Designing a nanobody against a cold shock domain protein

A lysine reaches out from a loop of the target, beside a patch of phenylalanines on neighbouring strands. The target is a cold shock domain-containing protein from Piscirickettsiaceae, and the binder is a nanobody.

Target sequence: MKNMKFQGKVLNWNDEKGFGFVEPNGGGKRAFVHIKAFKPRSRRPVNGEIIVYELVQDNNNRYKAENIQFARDARHLKKRSQAKKRQSLG

Starting nanobody: EVQLVESGGGLVQPGGSLRLSCTASGMTFGIIGMGWYRQAPGNQRELAATIFLFGDITYADSVKGRFTISRDKNTVYLQMNSLKPEDTAVYYCHLDRDTGSTPSPDYWGQGTQVTVSS

Structure prediction before any mutation:
């Protein structure tokens, strides 16, 4: 079953332990983030960076982010594709 | 506002085993990680192991395969097998909470001595 995708800001990143949180855009509960959930793991997260993720909930109404991608990487690829599409007739 | 009480340290021969435990009490809402740092004389504290809310675990490379961390509610355990003289250190329990604050609050125990010597 495909999980719904969310977008939010990384906060309180602890690089030594490889964890932090994401605060969802538009409000809602923050979710736990672990470095191993990044797919692909291309660089270290920093506070304020926007990520796209799936949300997992445990039995105690607590949330974890899974299948995480940096939105800047996805936006960069989309922006390059859109610019290429606009220039394709040249 | 959070108290951490460690136990299980001691003197052991190389190749031996010890099991550390640490129990958190007080304002324990929002625990997101519990674990162990260690500090040998003259060195900085270094992470040994941590276990997170959803079961993710981080080990230092120097202890992988020999140490096993586990958690039962507010108590974290560190099973230390195949101990080496290099594991001699004070082991400190460490706890991370999510209270909505930036940075997230963290707490330290008083430490328990582990000595691996023949």
């Amino acid at each position: 079953m495909k999980n719904m995708k969310f977008q939010g800001k990384v906060l309180n990143w602890n690089d030594e332990k490889g964890f932090g949180f994401v605060e969802p855009n538009g409000g809602g509960k923050r979710a736990f983030v672990h470095i191993k959930a990044f797919k692909p793991r291309s660089r270290r997260p920093v506070n304020g960076e926007i990520i796209v993720y799936e949300l997992v909930q445990d039995n105690n109404n607590r949330y974890k982010a899974e299948n995480i991608q940096f939105a800047r990487d996805a936006r960069h690829l989309k922006k390059r594709s859109q610019a290429k599409k606009r220039q394709s007739l040249g | 506002e959070v108290q951490l009480v460690e136990s299980g340290g001691g003197l052991v021969q190389p190749g031996g085993s010890l099991r550390l435990s640490c129990t958190a009490s007080g304002m324990t809402f929002g625990i997101i990680g519990m674990g162990w740092y260690r500090q040998a004389p003259g060195n900085q504290r270094e992470l040994a192991a941590t276990i997170f809310l959803f079961g993710d675990i981080t080990y230092a490379d120097s202890v992988k395969g020999r140490f096993t961390i586990s958690r039962d509610k507010n108590t974290v355990y560190l099973q230390m097998n195949s101990l080496k003289p290099e594991d001699t250190a004070v082991y400190y329990c460490h706890l991370d909470r999510d209270t909505g604050s930036t940075p997230s609050p963290d707490y330290w125990g008083q430490g328990t001595q582990v000595t691996v010597s023949s």

Numbering is sequential along each chain, with no antibody scheme applied. All structures and outcomes here are computed predictions about the interface, not measurements.

At the start, that lysine, Lys17, meets the nanobody's framework and its CDR2 and CDR3 loops. The target's Phe19 and Phe32 lie against CDR2, and its Phe21 against CDR3. Every swap is made in the binder, on the best design so far, called the template, and each mutant is compared with that template.

Mutant 1. Three CDR2 swaps come together: phenylalanine 52 to glutamine, leucine 53 to phenylalanine and isoleucine 57 to valine. Phe52 rests on the target's Lys17, Phe19, Phe32 and His34, Leu53 meets its Arg62, and Ile57 grazes its Lys36. What the trio produces is much weaker predicted binding. No reliable pose emerges. A polar amide may suit the aromatic patch poorly, but the swaps cannot be separated.

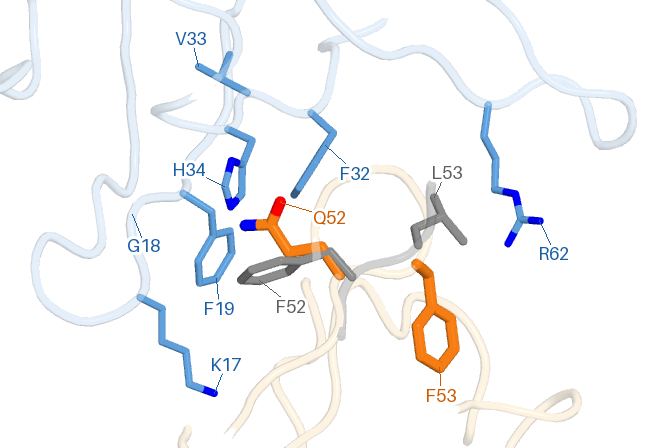
Phenylalanine 52 to glutamine and leucine 53 to phenylalanine, overlaid on the template's pose, with old side chains gray, new ones orange and target residues, including Phe19, Phe32 and Arg62, blue. In every panel, a dashed line is a polar contact in that particular model; only those that persist from model to model count as bonds in the text.

Mutant 2. Phenylalanine 52 to isoleucine alone replaces the ring lying against the target's aromatic patch. Summary for this swap: a large predicted setback. The complex has no dependable arrangement. Greasiness alone seems insufficient, and isoleucine, branching next to the backbone, may have the wrong shape.

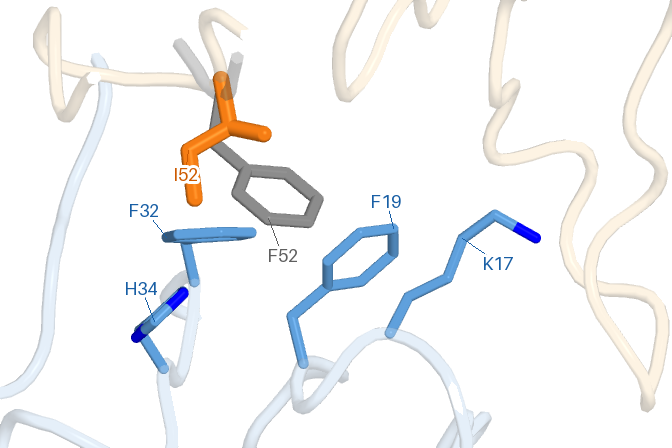
Phenylalanine 52 to isoleucine, with target Lys17, Phe19, Phe32 and His34.

Mutant 3. Phenylalanine 52 to leucine, at the same patch, joins proline 103 to arginine and serine 104 to asparagine in CDR3. Both old CDR3 residues brush the target's Asn12, and Ser104 also its Phe21. The predicted verdict is an impaired binder. Its placement is uncertain, and no single swap can be blamed.

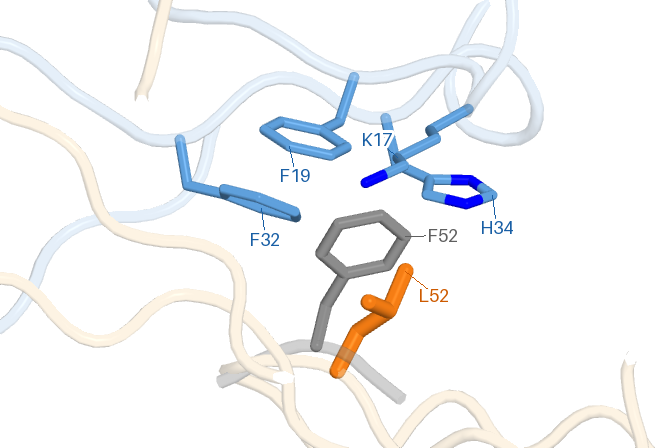
Phenylalanine 52 to leucine, with target Lys17, Phe19, Phe32 and His34.

Mutant 4. Threonine 58 to glutamate replaces a CDR2 residue that hydrogen-bonds to the target's His34 and the backbone of its Lys17. What this produces is far weaker modelled binding. No convincing complex forms, perhaps because a long, charged side chain cannot fit where a compact, neutral one sits.

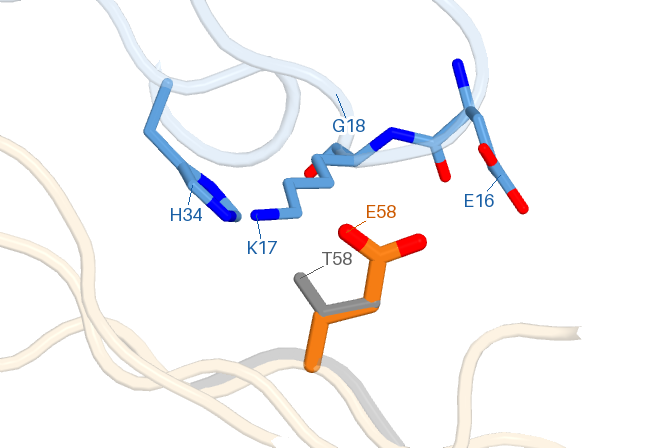
Threonine 58 to glutamate, overlaid on the template's pose near target Glu16, Lys17 and His34.

Mutant 5. The swaps are isoleucine 32 to leucine in CDR1, phenylalanine 52 to aspartate and serine 104 to glycine. Ile32 skims the target's Phe19, Phe52 covers the aromatic patch, and Ser104 skims Asn12 and Phe21. In summary, a major computed setback. The pose is unresolved. Burying a carboxylate against phenylalanines is a plausible cost, though not an isolated one.

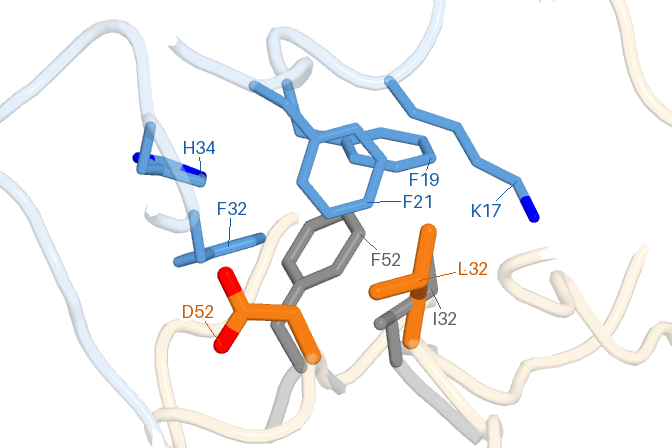
Phenylalanine 52 to aspartate and isoleucine 32 to leucine, overlaid on the template's pose near target Phe19, Phe21 and Phe32.

Mutant 6. Threonine 102 to histidine changes a CDR3 residue resting against the target's Asn12. The predicted verdict is a roughly equivalent binder, and the template stays. His102 makes no lasting contact with the target, so the threonine's packing probably contributes little.

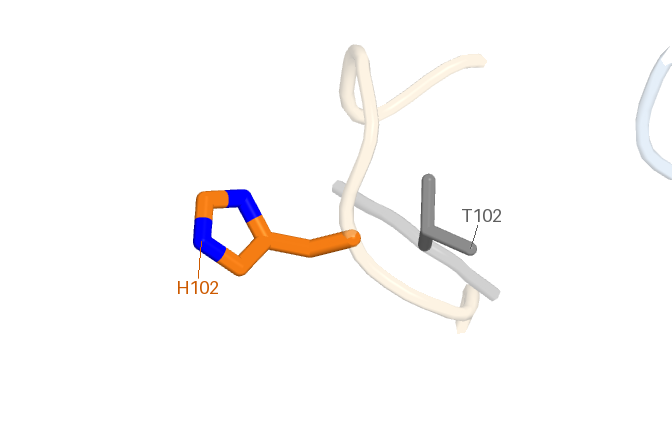
Threonine 102 to histidine, with the old binder overlaid on the new pose and no target residue close enough to draw.

Mutant 7. This combines phenylalanine 52 to leucine, aspartate 56 to tyrosine and proline 103 to arginine. Phe52 sits on the aromatic patch, Asp56 in CDR2 touches the target's His34 and forms a salt bridge with its Lys64, and Pro103 grazes Asn12. The combination produces tighter predicted binding and becomes the template. Leu52 keeps Phe19 and Phe32, Tyr56 spreads over Phe32, His34 and Lys36, and Arg103 still only grazes Asn12. The binder's Leu53 gains Phe32, while its Thr58 loses its hydrogen bonds. The new ring may compensate for the smaller leucine, but mutant 3 also differs at position 104, so tyrosine cannot take sole credit.

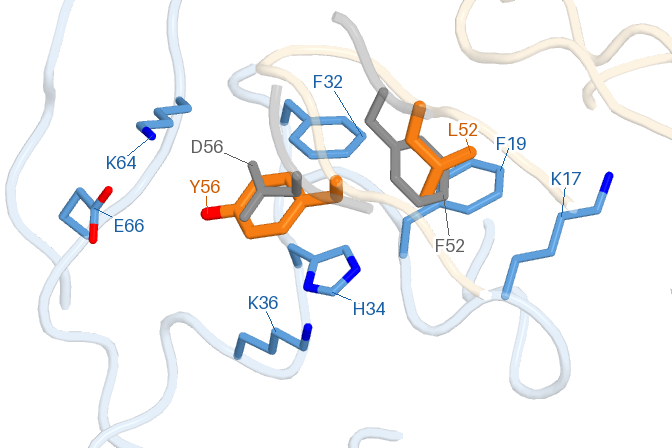
Phenylalanine 52 to leucine and aspartate 56 to tyrosine, with target Phe19, Phe32, His34, Lys36 and Lys64.

Mutant 8. Aspartate 96 to phenylalanine replaces a CDR3 residue that makes a salt bridge with the target's Lys17 and lies against its Phe19. Summary for this swap: a severe predicted setback. The binder finds no trustworthy pose. The ring probably crowds the site while depriving the lysine of its countercharge.

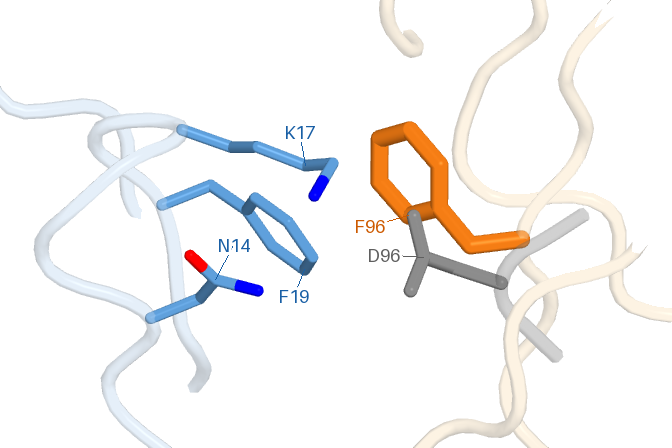
Aspartate 96 to phenylalanine, with target Asn14, Lys17 and Phe19.

Mutant 9. Serine 101 to glycine alters a CDR3 residue whose backbone hydrogen-bonds to the target's Asn12. The computed verdict is an improved binder, and the swap is carried forward. Gly101 keeps that bond, and both it and Gly100 now make backbone hydrogen bonds to the target's Arg30, although the binder's Leu47 loses its packing on Glu16. Glycine's flexibility probably lets the loop turn toward the arginine.

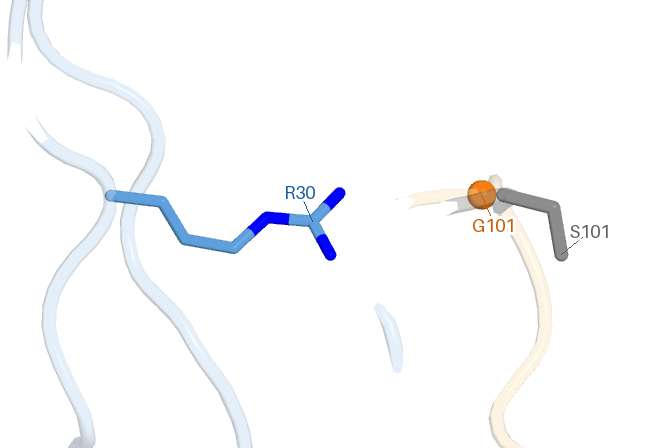
Serine 101 to glycine, with target Arg30.

Mutant 10. The swaps are tyrosine 56 to lysine, aspartate 98 to valine and arginine 103 to tyrosine. Tyr56 covers the target's Phe32, His34 and Lys36, Asp98 in CDR3 meets Phe21 and pairs with Arg30, and the backbone of Arg103 here bonds to Asn12. What they produce is much weaker expected binding. No credible pose appears. Removing a salt bridge and placing a positive charge near target lysines could both contribute.

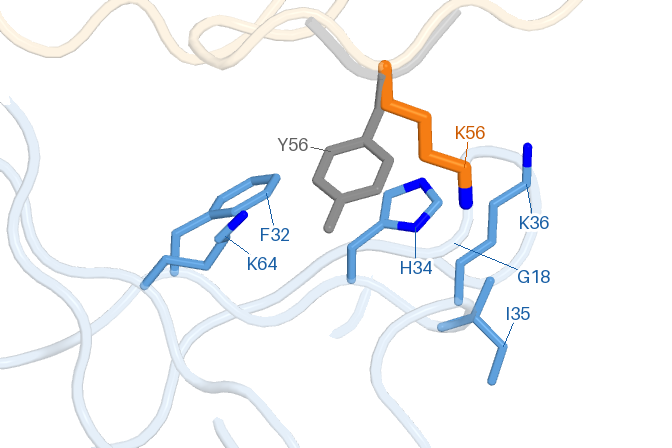
Tyrosine 56 to lysine, overlaid on the template's pose near target Phe32, His34, Lys36 and Lys64.

Mutant 11. Threonine 58 to valine changes a residue that now has no stable contact with the target. In summary, a predicted improvement, which becomes the template. Val58 lightly touches the target's Lys17 and His34. The binder's Leu47 regains Glu16 and its Ile57 backbone bonds to Lys36, while its Ser104 loses a hydrogen bond to Asn12. Unlike glutamate, valine keeps threonine's shape, and trading an idle hydroxyl for a methyl may help CDR2 settle.

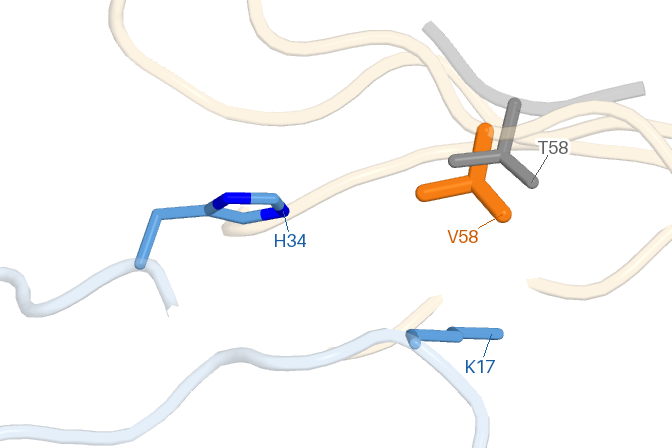
Threonine 58 to valine, with target Lys17 and His34.

Mutant 12. Leucine 52 to valine comes with isoleucine 57 to proline and aspartate 96 to glutamine. Leu52 contacts the target's Phe19 and Phe32, the Ile57 backbone bonds to Lys36, and Asp96 pairs with Lys17 beside Phe19. The predicted verdict is a badly impaired binder. Its position is undetermined, and each swap is suspect: valine is short, proline constrains the backbone, and glutamine lacks the charge.

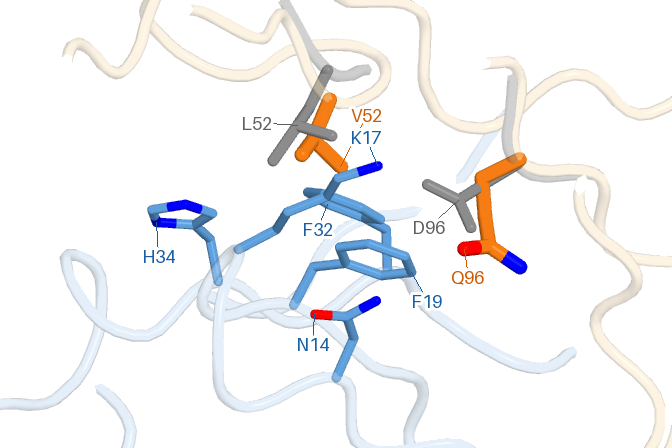
Leucine 52 to valine and aspartate 96 to glutamine, overlaid on the template's pose near target Lys17, Phe19 and Phe32.

Mutant 13. Aspartate 96 to glutamate lengthens the acid that meets the target's Lys17 and Phe19. What this produces is far weaker computed binding. Yet Glu96 keeps the salt bridge and the packing. The binder's Tyr37 and Val58 gain contacts with Lys17, while Tyr37 loses its packing on Glu16 and Ile57 its bond to Lys36. The contacts hardly explain so large a drop, though the extra carbon may nudge the partners out of register.

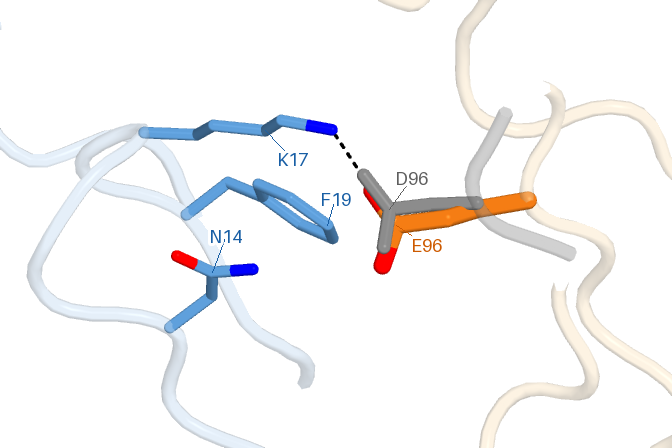
Aspartate 96 to glutamate, with target Asn14, Lys17 and Phe19.

Mutant 14. Leucine 53 to phenylalanine enlarges a residue lying against the target's Phe32 and Arg62. Summary for this swap: a large modelled setback. Phe53 keeps the same partners, and the backbone of the binder's Ile31 even gains a hydrogen bond to Arg62. These contacts leave the loss unexplained.

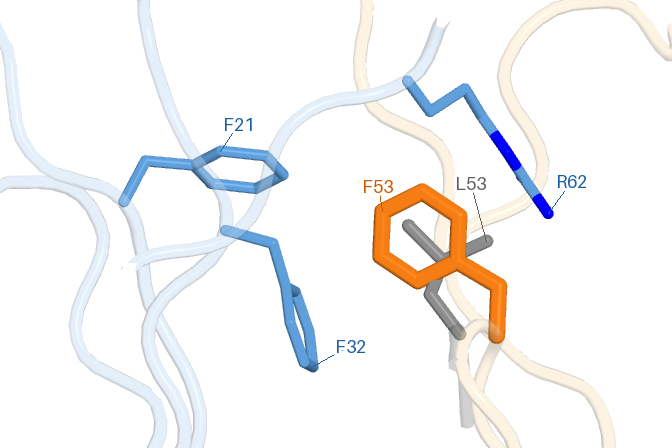
Leucine 53 to phenylalanine, with target Phe21, Phe32 and Arg62.

Mutant 15. The swaps are isoleucine 32 to tyrosine, tyrosine 56 to threonine and histidine 94 to leucine. Ile32 now rests on the target's Phe19 and Phe21, Tyr56 spans Phe32, His34 and Lys36, and His94 in CDR3 hydrogen-bonds to Lys17. The predicted verdict is a greatly impaired binder. No firm pose results. Leucine cannot supply that hydrogen bond and threonine covers less surface, but the damage cannot be apportioned.

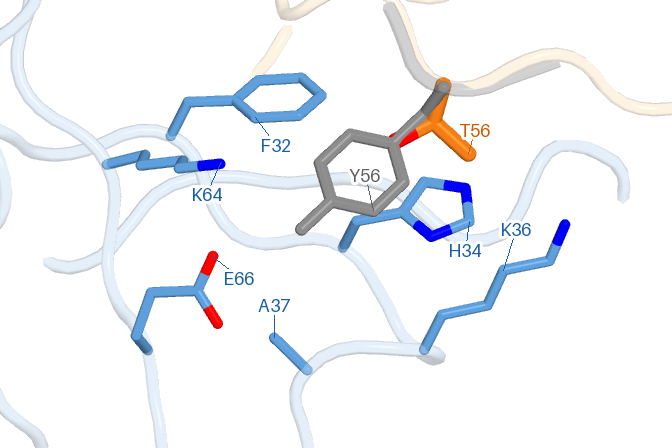
Tyrosine 56 to threonine, overlaid on the template's pose near target Phe32, His34 and Lys36.

Mutant 16. Tyrosine 56 to tryptophan enlarges the ring over the target's Phe32, His34 and Lys36. What it produces is weaker predicted binding. Trp56 touches the same residues, and the binder's Ser104 regains its bond to Asn12, but neighbouring Ile57 loses its backbone bond to Lys36. The wider ring may push this stretch of CDR2 away.

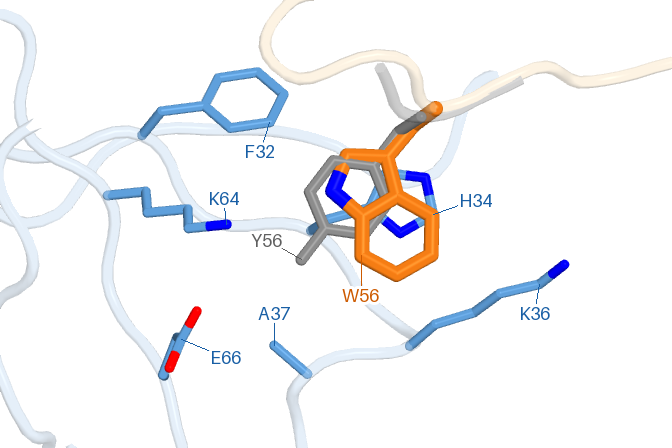
Tyrosine 56 to tryptophan, with target Phe32, His34 and Lys36.

Mutant 17. Isoleucine 32 to tyrosine, alone this time, replaces the side chain bridging the target's Phe19 and Phe21. In summary, a major computed setback. Tyr32 keeps Phe21 but loses Phe19, and new contacts from the binder's Tyr37 and Val58 to Lys17 do not compensate. The ring is probably too bulky to nestle against both phenylalanines.

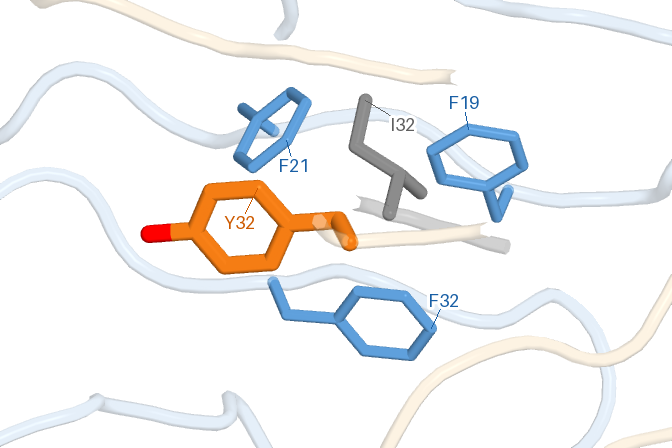
Isoleucine 32 to tyrosine, with target Phe19, Phe21 and Phe32.

Mutant 18. Arginine 103 to lysine changes a residue that only brushes the target's Asn12 in this template. The predicted verdict is an essentially equivalent binder, so arginine stays. Lys103 makes the same glancing contact, as suits a similar side chain at the interface's edge.

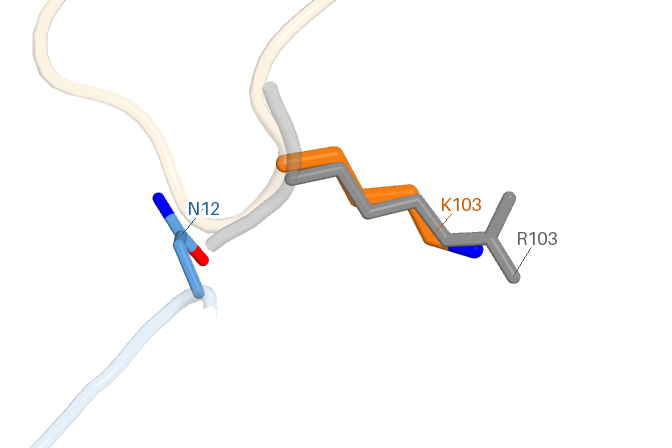
Arginine 103 to lysine, with target Asn12.

Mutant 19. Histidine 94 to tryptophan replaces a hydrogen-bond partner of the target's Lys17. What this produces is much weaker predicted binding. The complex cannot be placed with confidence. Tryptophan lacks histidine's accepting nitrogen and probably crowds the lysine.

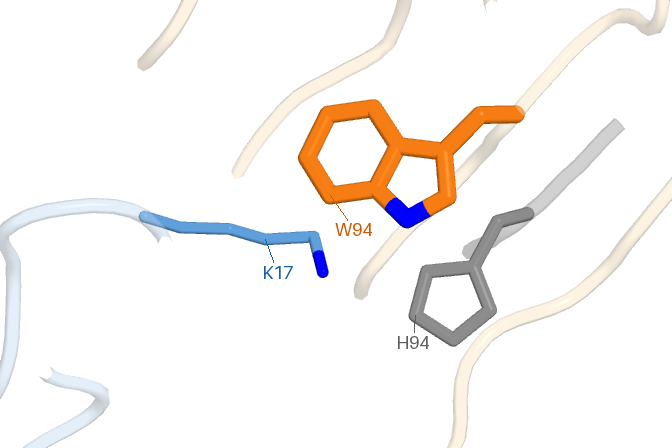
Histidine 94 to tryptophan, with target Lys17.

The best design overall is mutant 11, carrying Leu52, Tyr56, Val58, Gly101 and Arg103. It is predicted to bind far better than the start, with a confidently modelled interface.

Final nanobody: EVQLVESGGGLVQPGGSLRLSCTASGMTFGIIGMGWYRQAPGNQRELAATILLFGYIVYADSVKGRFTISRDKNTVYLQMNSLKPEDTAVYYCHLDRDTGGTRSPDYWGQGTQVTVSS

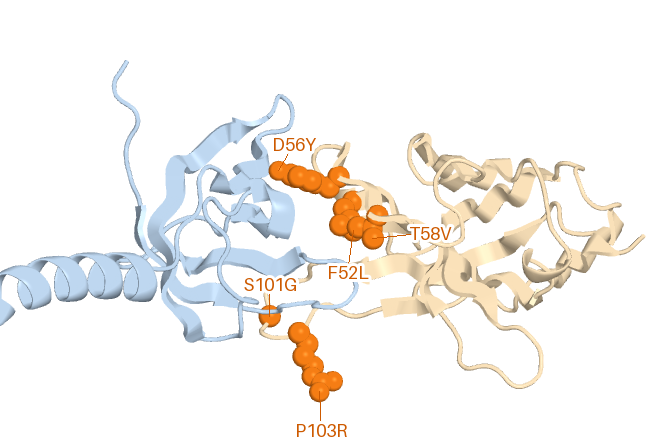
The final complex, with the target pale blue, the binder pale orange and side chains that differ from the start as orange spheres.

Around the target's Lys17, the predictions favor a close-fitting polar pocket: the binder's His94 for a hydrogen bond and Asp96 for a salt bridge of the right length. Its Tyr37, Leu47 and Thr50 also line this pocket, though none is varied here.

Over the target's phenylalanines, they favor hydrophobic side chains of particular shapes: isoleucine at binder position 32, leucine at 53, and leucine at 52 in company with tyrosine at 56. The binder's Phe54, also untested, reaches from Phe32 to the target's Asp58, Arg62, Tyr63 and Lys64. Binder position 58 suits a small, uncharged residue such as valine.

Toward the target's Arg30 and Asn12, they favor glycine at binder position 101 for backbone hydrogen bonds, with Asp98 supplying a salt bridge to the arginine. Positions 102 and 103 tolerate some change. The predictions argue against larger rings at 32, 53, 56 and 94, isoleucine at 52, glutamate at 58, and any of the tested replacements for Asp96.